# Editing an antibody against a Candida glabrata protein

The target is Topoisomerase I damage affected protein 2 from Candida glabrata, possibly just one domain of it. The site spans a helical face, neighbouring loops and a strand, mixing hydrophobic side chains with acidic ones.

Target sequence: MVIEKIDDKSSNSPLTAPRLIDLIESQFSESQVSADTLIQHILESLNKHSSQYKYIVSVTSIDIPTESSSSCEIDNKFGASWNAKKDGFLTHVLEDKHAGKNHVVSVAWLSK

Starting antibody Fv: VH: QITLKESGPTLVKPTQTLTLTCTFSGFSEEEKGLSTSWIRQPPGKALEWLASIYVLDIKRNNPSLKSRLTVTKDTSKNQVVLTMTNMDPVDTATYYCARPGGEEFRYRALGVWGQGTLVTVSS VL: DIQMTQSPSSLSTSVGDRVTITCRASQGISSYLAWYQQKPGKAPKLLIYAASSLQSGVASRFSGSGSGTDFTFTISSLQPEDVATYFCQQGYRSPLTFGQGTKLEIK

The two are predicted to dock like this:
Amino acid sequence: MVIEKIDDKSSNSPLTAPRLIDLIESQFSESQVSADTLIQHILESLNKHSSQYKYIVSVTSIDIPTESSSSCEIDNKFGASWNAKKDGFLTHVLEDKHAGKNHVVSVAWLSK
Amino acid sequence: QITLKESGPTLVKPTQTLTLTCTFSGFSEEEKGLSTSWIRQPPGKALEWLASIYVLDIKRNNPSLKSRLTVTKDTSKNQVVLTMTNMDPVDTATYYCARPGGEEFRYRALGVWGQGTLVTVSS
Amino acid sequence: DIQMTQSPSSLSTSVGDRVTITCRASQGISSYLAWYQQKPGKAPKLLIYAASSLQSGVASRFSGSGSGTDFTFTISSLQPEDVATYFCQQGYRSPLTFGQGTKLEIK
């Protein structure tokens, strides 16, 4: 088994990066969306779109101090026993300043 | 050339159903998969968002009008269709379709607009 | 629903003057704020997205700032072609909502 680096430019991804971001953002734009609900909605949409993959969706919420700079750098690493030609992931940060949080959303796709 | 054009009737009687079609061209294949929104503007008044259709057929309707609105997409024709039931004279407005043209999609801003079509609702 | 309140509702000033328009959201919207220009009989034109990002092809005299609830739109030196109504719009939560507009005129 070869452990390979996976990047978000895989030609076999279920959606392009802009489309995955649009999915994450449009599902987040619902009022009162919890992390659990966001995960559920993203997974439902992806499974309806393509059953050729198993998906993992992770949401990490980071508290942002209200009186300091809203900017922070996030380094998110995600590993699996990748199929380098078919598998991949994308990470997108949602800014939720109203709630004093940023949400790091990762979507991984693993070919069946 | 990126274009959007609204088409449909300009005069509708009260209680009738309005159907408007937004036809778009000049967008890249990637951009075609992004959202289309419908917005109206009564004469001399503020803009009001009606509905959007996003990637994977995710639909959002203005809750004040939700039972009256249906938005659908025909990707083979590069068209998005708005249907609005039970029209009333207060629905007289210019109706626009609009889409992102680039990175503004991340913030649900609307970079490309059709010219708009005035729909008058009267007896 | 997130309400967007603009100030002032109208403004009359001279060519070359600095113009400032404000927009307040009823709750935090992060940087999901856009500014549009609309001339009579025309569709809105996007000037600014993400609170401060200038749309491609838009003159550099237009700028925006703010985050959270309080946002400012600025024209650094008013030109005759800038006579229009200006709207803010939030894209943070559905329903998308617009400010009531600010009508800008030249004295």
């Amino acid at each position: 088994m070869v452990i390979e680096k996976i990047d978000d430019k895989s030609s076999n991804s279920p959606l392009t990066a802009p489309r995955l971001i649009d999915l994450i953002e449009s599902q987040f734009s619902e009022s009162q969306v919890s992390a659990d609900t966001l995960i559920q909605h993203i997974l439902e949409s992806l499974n309806k779109h393509s059953s050729q993959y198993k998906y993992i969706v992770s949401v990490t919420s980071i508290d942002i101090p209200t009186e300091s700079s809203s900017s922070c750098e996030i380094d998110n690493k995600f590993g699996a026993s990748w199929n380098a030609k078919k598998d991949g992931f994308l990470t997108h940060v949602l800014e939720d300043k109203h709630a004093g949080k940023n949400h790091v959303v990762s979507v991984a796709w693993l070919s069946k | 050339q990126i274009t959007l054009k609204e088409s449909g009737p300009t005069l509708v009687k009260p209680t009738q159903t309005l159907t408007l079609t937004c036809t778009f061209s000049g967008f890249s294949e990637e951009e075609k998969g992004l959202s289309t929104s419908w917005i109206r503007q009564p004469p001399g008044k503020a803009l009001e968002w009606l509905a959007s259709i996003y990637v994977l057929d995710i639909k959002r309707n203005n809750p004040s009008l939700k039972s009256r609105l249906t938005v659908t997409k025909d990707t083979s024709k590069n068209q998005v269709v708005l249907t609005m039931t039970n029209m009333d004279p207060v629905d007289t407005a210019t109706y626009y379709c609009a889409r992102p043209g680039g990175e503004e999609f991340r913030y649900r801003a609307l970079g490309v607009w059709g010219q708009g079509t005035l729909v008058t609702v009267s007896s | 629903d997130i309400q967007m309140t603009q100030s002032p509702s109208s403004l009359s000033t001279s060519v070359g003057d600095r113009v400032t328009i404000t927009c307040r959201a009823s709750q935090g919207i992060s940087s999901y704020l856009a500014w549009y220009q609309q001339k009579p009989g025309k569709a809105p034109k996007l000037l600014i997205y993400a609170a401060s990002s200038l749309q491609s092809g838009v003159a550099s005299r237009f700028s925006g700032s703010g985050s959270g609830t309080d946002f400012t739109f600025t024209i650094s030196s008013l030109q005759p072609e800038d006579v229009a109504t200006y709207f803010c719009q939030q894209g943070y939560r559905s329903p998308l909502t617009f400010g009531q507009g600010t009508k800008l005129e030249i004295k």

Heavy and light chain residues carry the prefixes H: and L:, and are numbered sequentially along each chain. Residues without a prefix, such as histidine H49, belong to the target. Every structure and effect here is computed, not measured, with outcomes resting on a score for the predicted interface. Each round edits the best design so far, called the parent sequence, and is compared with it.

## 1. What comes of E to D at positions H:30 and H:103, F to H at H:105 and S to D at L:52?

The set is a predicted loss. In the parent sequence, H:E30 hydrogen bonds to T16 and touches P18, while H:F105 lies against P18, I21 and D22. The other two positions have no steady contact. The variant cannot be placed reliably, so the cause stays open.

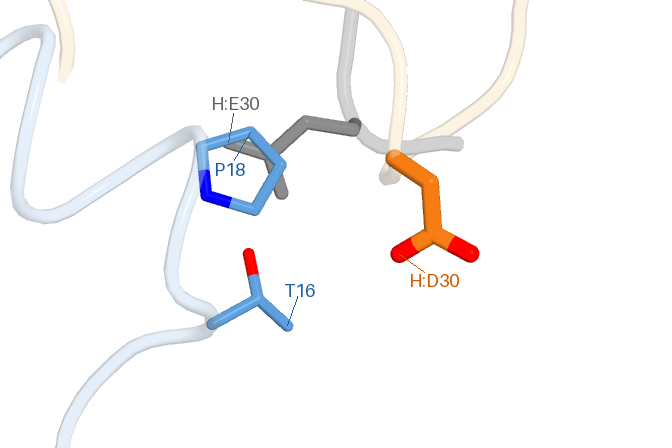
E to D at position H:30 near T16 and P18, with the old binder overlaid on the new pose, the old side chain gray, the new one orange and target residues blue. Dashes in these pictures mark polar contacts in a single prediction; the text goes by what most predictions agree on, which may be fewer bonds.

## 2. What about E to F at position H:30, L to M at H:56, R to Y at H:60 and Y to R at L:32?

This variant is far inferior by the score, and its pose is uncertain. It alters several attachments together: H:E30 to T16, H:L56 to a patch around L15, H:R60 to target E30 and L:Y32 to E25. No single edit can be blamed.

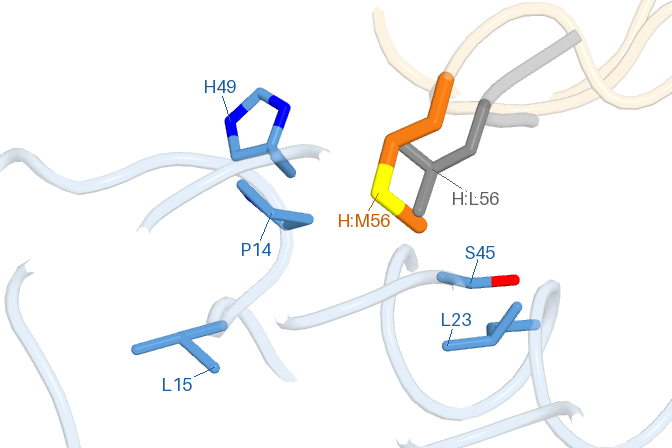
L to M at position H:56, with L15, L23, S45 and H49.

## 3. What does F to H at position H:105 do alone?

It is predicted to be deleterious. Histidine keeps phenylalanine's contacts with P18 and I21 but loses D22. A smaller, more polar ring probably covers this partly hydrophobic helix surface less well.

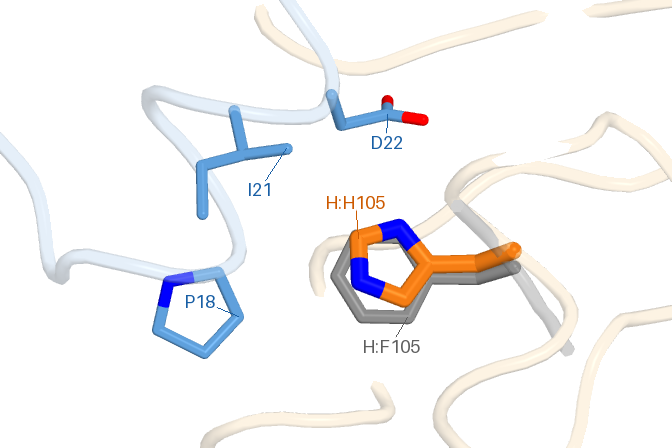
F to H at position H:105, beside P18, I21 and D22.

## 4. How does G to L at position H:102 fare?

It brings a predicted gain and joins the parent sequence. Glycine has no steady contact, whereas leucine reaches from CDR-H3 to P18, plausibly burying more of that nonpolar ring. H:R106 also settles against E25 and H92, and H:R108 against E25, although H:L34 leaves D22.

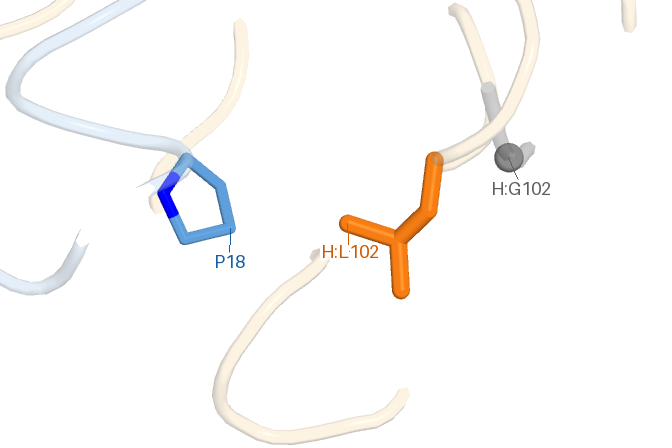
G to L at position H:102, next to P18.

## 5. What follows from S to N at position L:94?

The result is a slight predicted loss. Asparagine retains the backbone hydrogen bond with S29 and adds bonds to S29 and E30. However, H:I58 leaves Q27, and H:R60 and H:R108 lose their bonds to the target backbone, which may offset the additions.

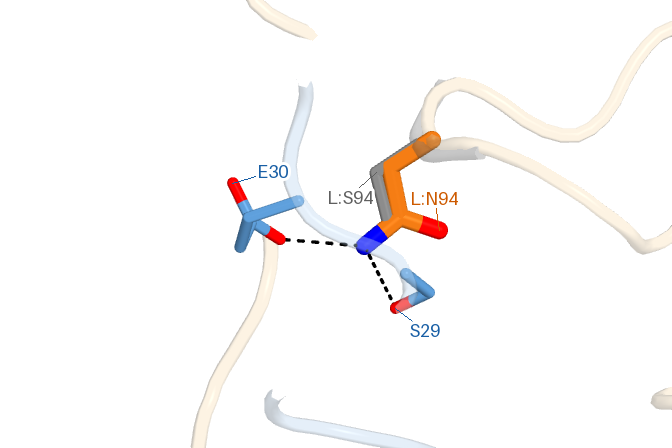
S to N at position L:94, with S29 and E30.

## 6. How does F to H at position H:105 behave alongside H:L102?

Here it is predicted to be neutral, and phenylalanine stays. Histidine touches P18 and D22, gives up I21 and hydrogen bonds to the P18 backbone. That bond, absent in round 3, may compensate, even as H:R108 loses its salt bridge to E25.

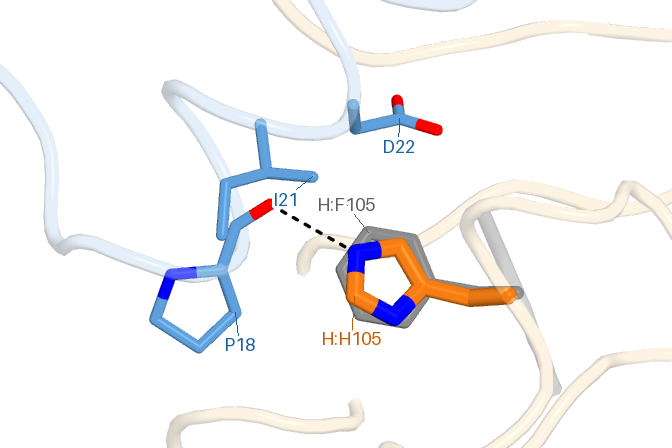
F to H at position H:105, near P18, I21 and D22.

## 7. What happens with S to G at position H:35, Q to K at L:55, Y to F at L:92 and S to N at L:94?

The score is about level, so none is kept. L:F92 exchanges tyrosine's hydrogen bond to D96 for packing against F28 and D96, and L:N94 adds a bond to E30. Position H:35 still grazes D22, and L:55 remains without steady contact. H:R108 lets go of E25, perhaps cancelling any benefit.

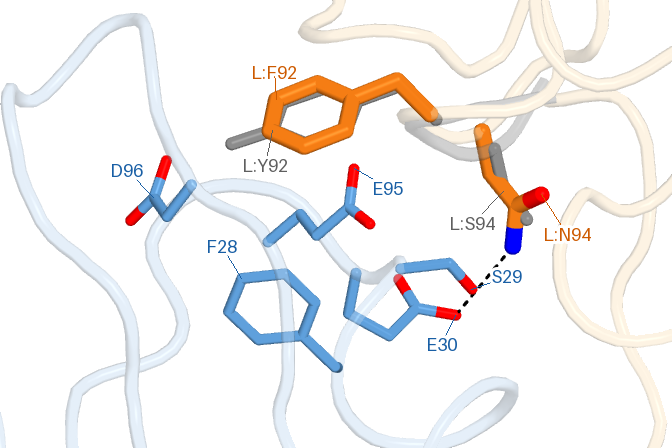
Y to F at position L:92 and S to N at L:94, with F28, S29, E30 and D96.

## 8. What about I to R at position H:58, R to V at H:60, R to F at H:106 and R to K at L:93?

A large predicted loss follows, with no dependable pose. In the parent sequence, H:I58 touches Q27, H:R60 pairs with target E30, H:R106 rests on E25 and H92, and L:R93 bonds to the F28 backbone. Removing arginines from an acidic site may be costly, but their effects cannot be separated.

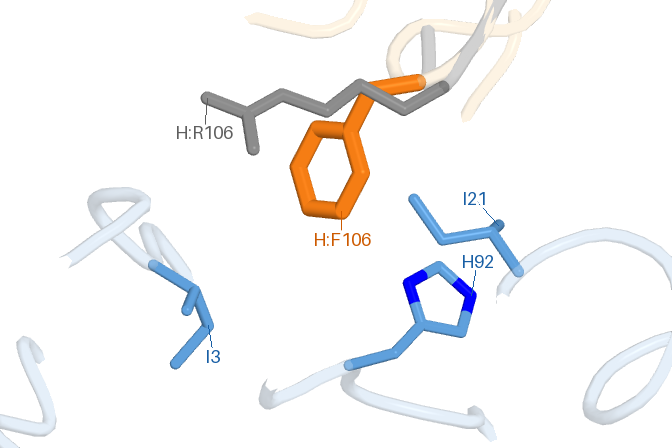
R to F at position H:106, with I3, I21 and H92, the old binder overlaid on the new pose.

## 9. What does R to W at position L:93 do?

Tryptophan is inferior by the score. Arginine hydrogen bonds to the F28 backbone and touches S29, while the new ring lies against H98 instead. Aromatic packing seems a poor substitute for that hold on the target loop.

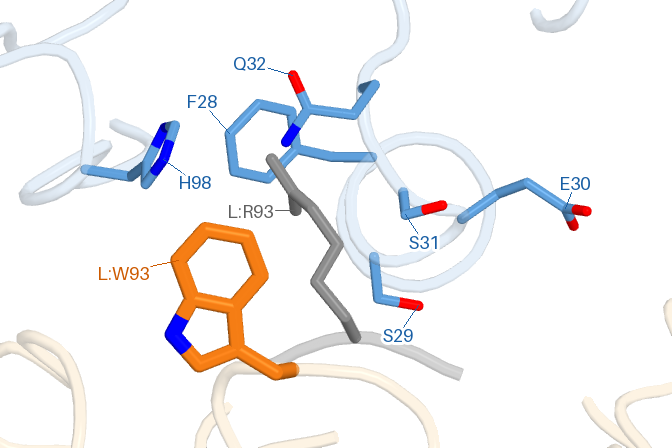
R to W at position L:93, among F28, S29 and H98.

## 10. How does S to R at position L:30 fare?

It is predicted to be strongly deleterious. Serine only brushes E95 and K97, whereas arginine lies along L94, E95 and D96 and bonds to the E95 backbone. Meanwhile H:L56 loses L23 and H:R106 loses H92, so the extra bulk may shift the antibody on its site.

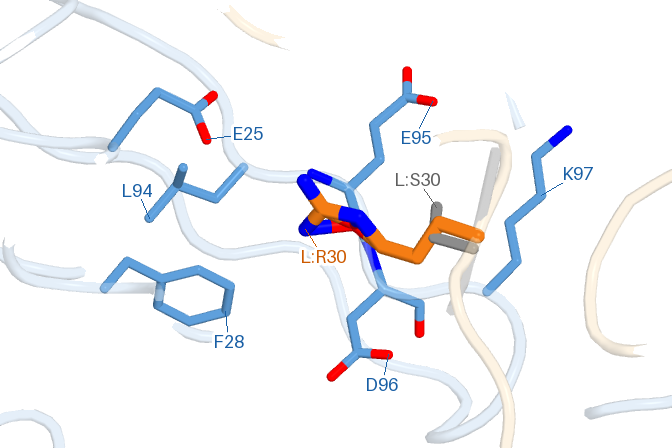
S to R at position L:30, with L94, E95, D96 and K97.

## 11. What follows from L to G at position H:56?

The predicted loss is large. Leucine in this CDR-H2 position nestles among L15, L23, S45 and H49, and glycine has no side chain to fill that space. With this edit alone the pose becomes unreliable, suggesting that the leucine is a hydrophobic anchor.

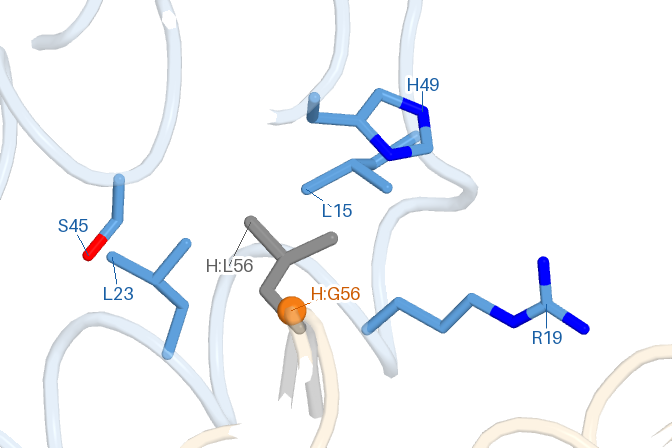
L to G at position H:56, beside L15, L23, S45 and H49.

## 12. What comes of K to E at position H:32, Y to K at H:107, I to V at L:29 and Y to F at L:92?

Together they are predicted to be neutral, and the parent sequence stands. H:E32 and H:K107 form new salt bridges to K9 and E95, respectively. L:F92 trades the D96 bond for contact with F28, and L:29 still has no steady partner. Lost contacts, including H:L102 with P18 and H:R60 with Q27, may balance the new ones.

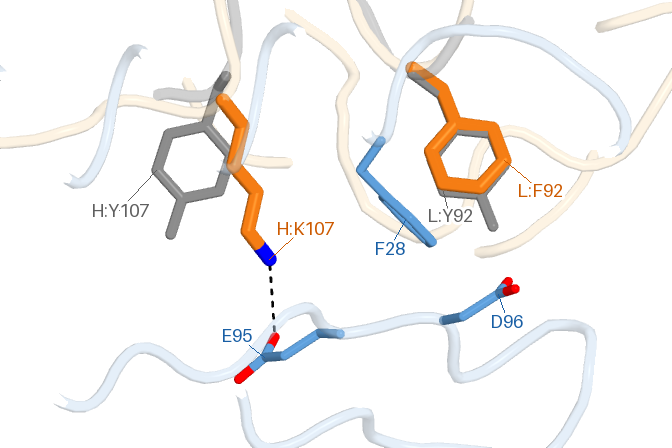
Y to F at position L:92 and Y to K at H:107, with F28, E95 and D96.

## 13. What happens with Y to F at position H:54, L to S at H:56, R to F at H:106 and R to K at L:93?

By the score, this design is far inferior, and it has no trustworthy pose. The replaced residues touch S26, the L15 patch, E25 and H92, and the F28 loop. Round 11 makes the small, polar serine at H:56 a suspect, though nothing isolates it.

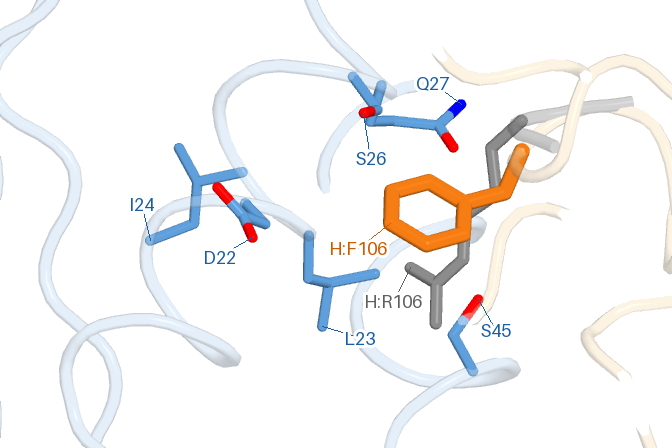
R to F at position H:106, with D22, L23, S26 and Q27, the old binder overlaid on the new pose.

## 14. What does F to L at position H:105 do?

Leucine gives a predicted loss. It still meets P18 and D22 but no longer reaches I21. Hydrophobicity alone seems insufficient, and phenylalanine's broad ring probably spans this surface better.

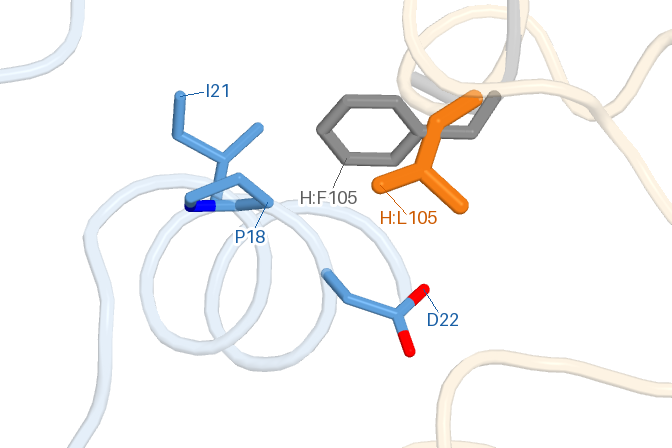
F to L at position H:105, with P18, I21 and D22.

## 15. How does S to H at position L:30 fare?

The edit is predicted to be strongly deleterious. Where serine makes glancing contact, histidine presses against E95, D96 and K97 and bonds to their stretch of backbone. H:R106 loses E25 and, as in round 10, H92. Both larger residues add local contacts, apparently at the heavy chain's expense.

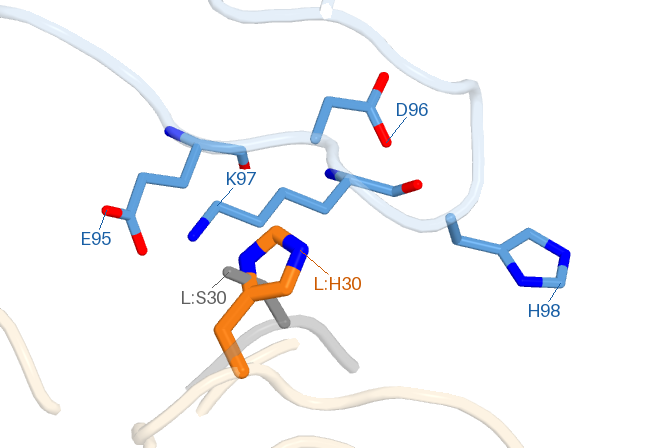
S to H at position L:30, near E95, D96 and K97.

## 16. What about S to G at position H:35, I to V at L:29, Y to F at L:92 and S to N at L:94?

This combination is slightly superior by the score, and all four edits enter the parent sequence. L:F92 replaces the D96 hydrogen bond with packing against F28 and D96, L:N94 adds a bond to E30, and H:R108 moves from E25 to S29. H:G35 only skims D22, and L:V29 has no steady contact.

The set differs from round 7 only in editing L:29 instead of L:55. The contacts do not clearly explain its small advantage.

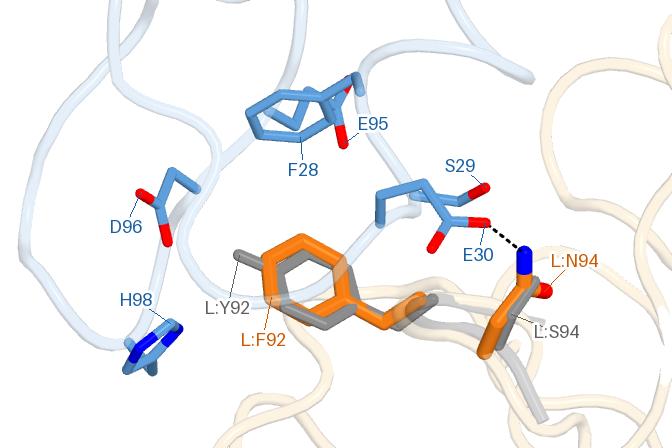
Y to F at position L:92 and S to N at L:94, among F28, S29, E30 and D96.

## 17. What follows from Y to N at position H:54?

Asparagine is inferior by the score. It swaps tyrosine's packing against S26 for a hydrogen bond to D22, while H:V55 and H:L34 lose their own contacts with D22. The new bond may displace a better arrangement around that aspartate.

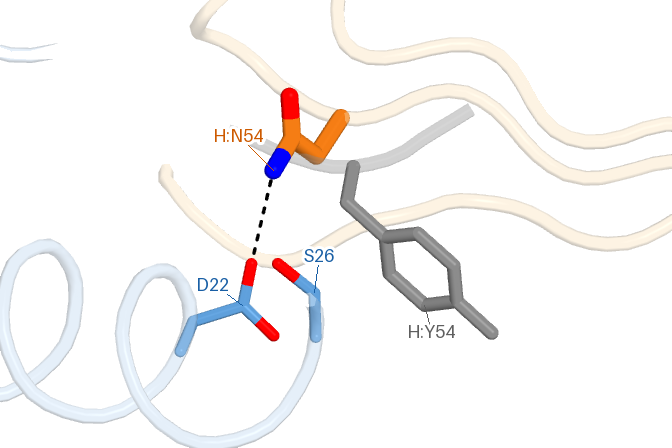
Y to N at position H:54, with D22 and S26.

## 18. What does A to P at position H:109 do?

Proline is predicted to be slightly beneficial and is kept. Neither residue has a steady target contact, but nearby H:Y107 now touches E95 and hydrogen bonds to it. Proline restricts the backbone, so it may hold CDR-H3 in a useful shape.

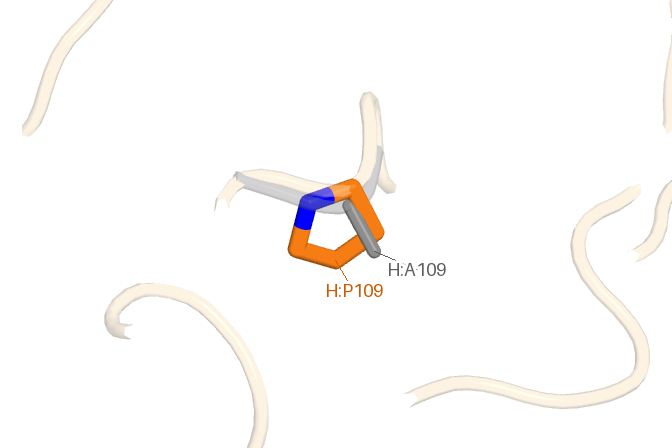
A to P at position H:109, with no target residue close enough to draw.

## The resulting design

The best design comes from round 18. It carries H:G35, H:L102, H:P109, L:V29, L:F92 and L:N94, and is far superior to the start by the score. Confidence in its predicted interface is moderate.

Final sequence: VH: QITLKESGPTLVKPTQTLTLTCTFSGFSEEEKGLGTSWIRQPPGKALEWLASIYVLDIKRNNPSLKSRLTVTKDTSKNQVVLTMTNMDPVDTATYYCARPGLEEFRYRPLGVWGQGTLVTVSS VL: DIQMTQSPSSLSTSVGDRVTITCRASQGVSSYLAWYQQKPGKAPKLLIYAASSLQSGVASRFSGSGSGTDFTFTISSLQPEDVATYFCQQGFRNPLTFGQGTKLEIK

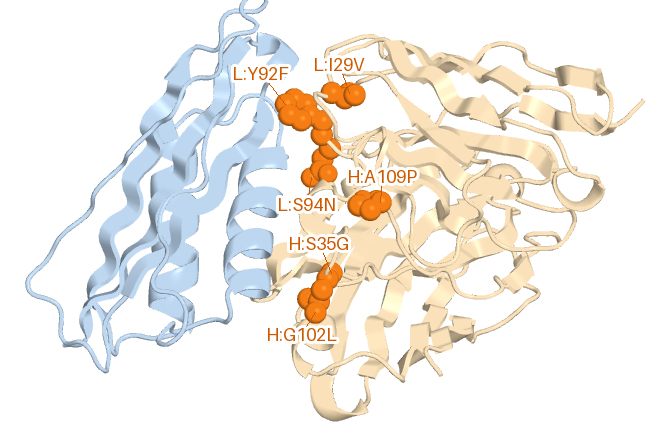
The whole final complex, with the target pale blue, the binder pale orange and side chains that differ from the start as orange spheres.

## What this target wants from a binder

The predictions favor hydrophobic coverage of the helical face: leucine at H:56 against L15, S45 and H49, leucine at H:102 on P18, and phenylalanine at H:105 across P18, I21 and D22. Histidine at H:105 is at best neutral. Tyrosine at H:54 is preferred to asparagine, next to the backbone bond from H:V55 to D22.

Around that core, the modelled interface is largely polar. H:R60 and H:R106 form salt bridges with target E30 and E25, L:Y32 bonds to E25, H:Y107 to E95, and L:R93 to the F28 backbone. Of these, only L:R93 is tested alone. Proline at H:109 appears to help indirectly, while L:F92 and L:N94 are favored only as part of a group.

The predictions argue against stripping the side chain from H:56, putting leucine at H:105 or tryptophan at L:93, and replacing the small serine at L:30 with a bulky residue. On this target, a new contact can come at the cost of established ones, so each edit needs judging across the whole interface.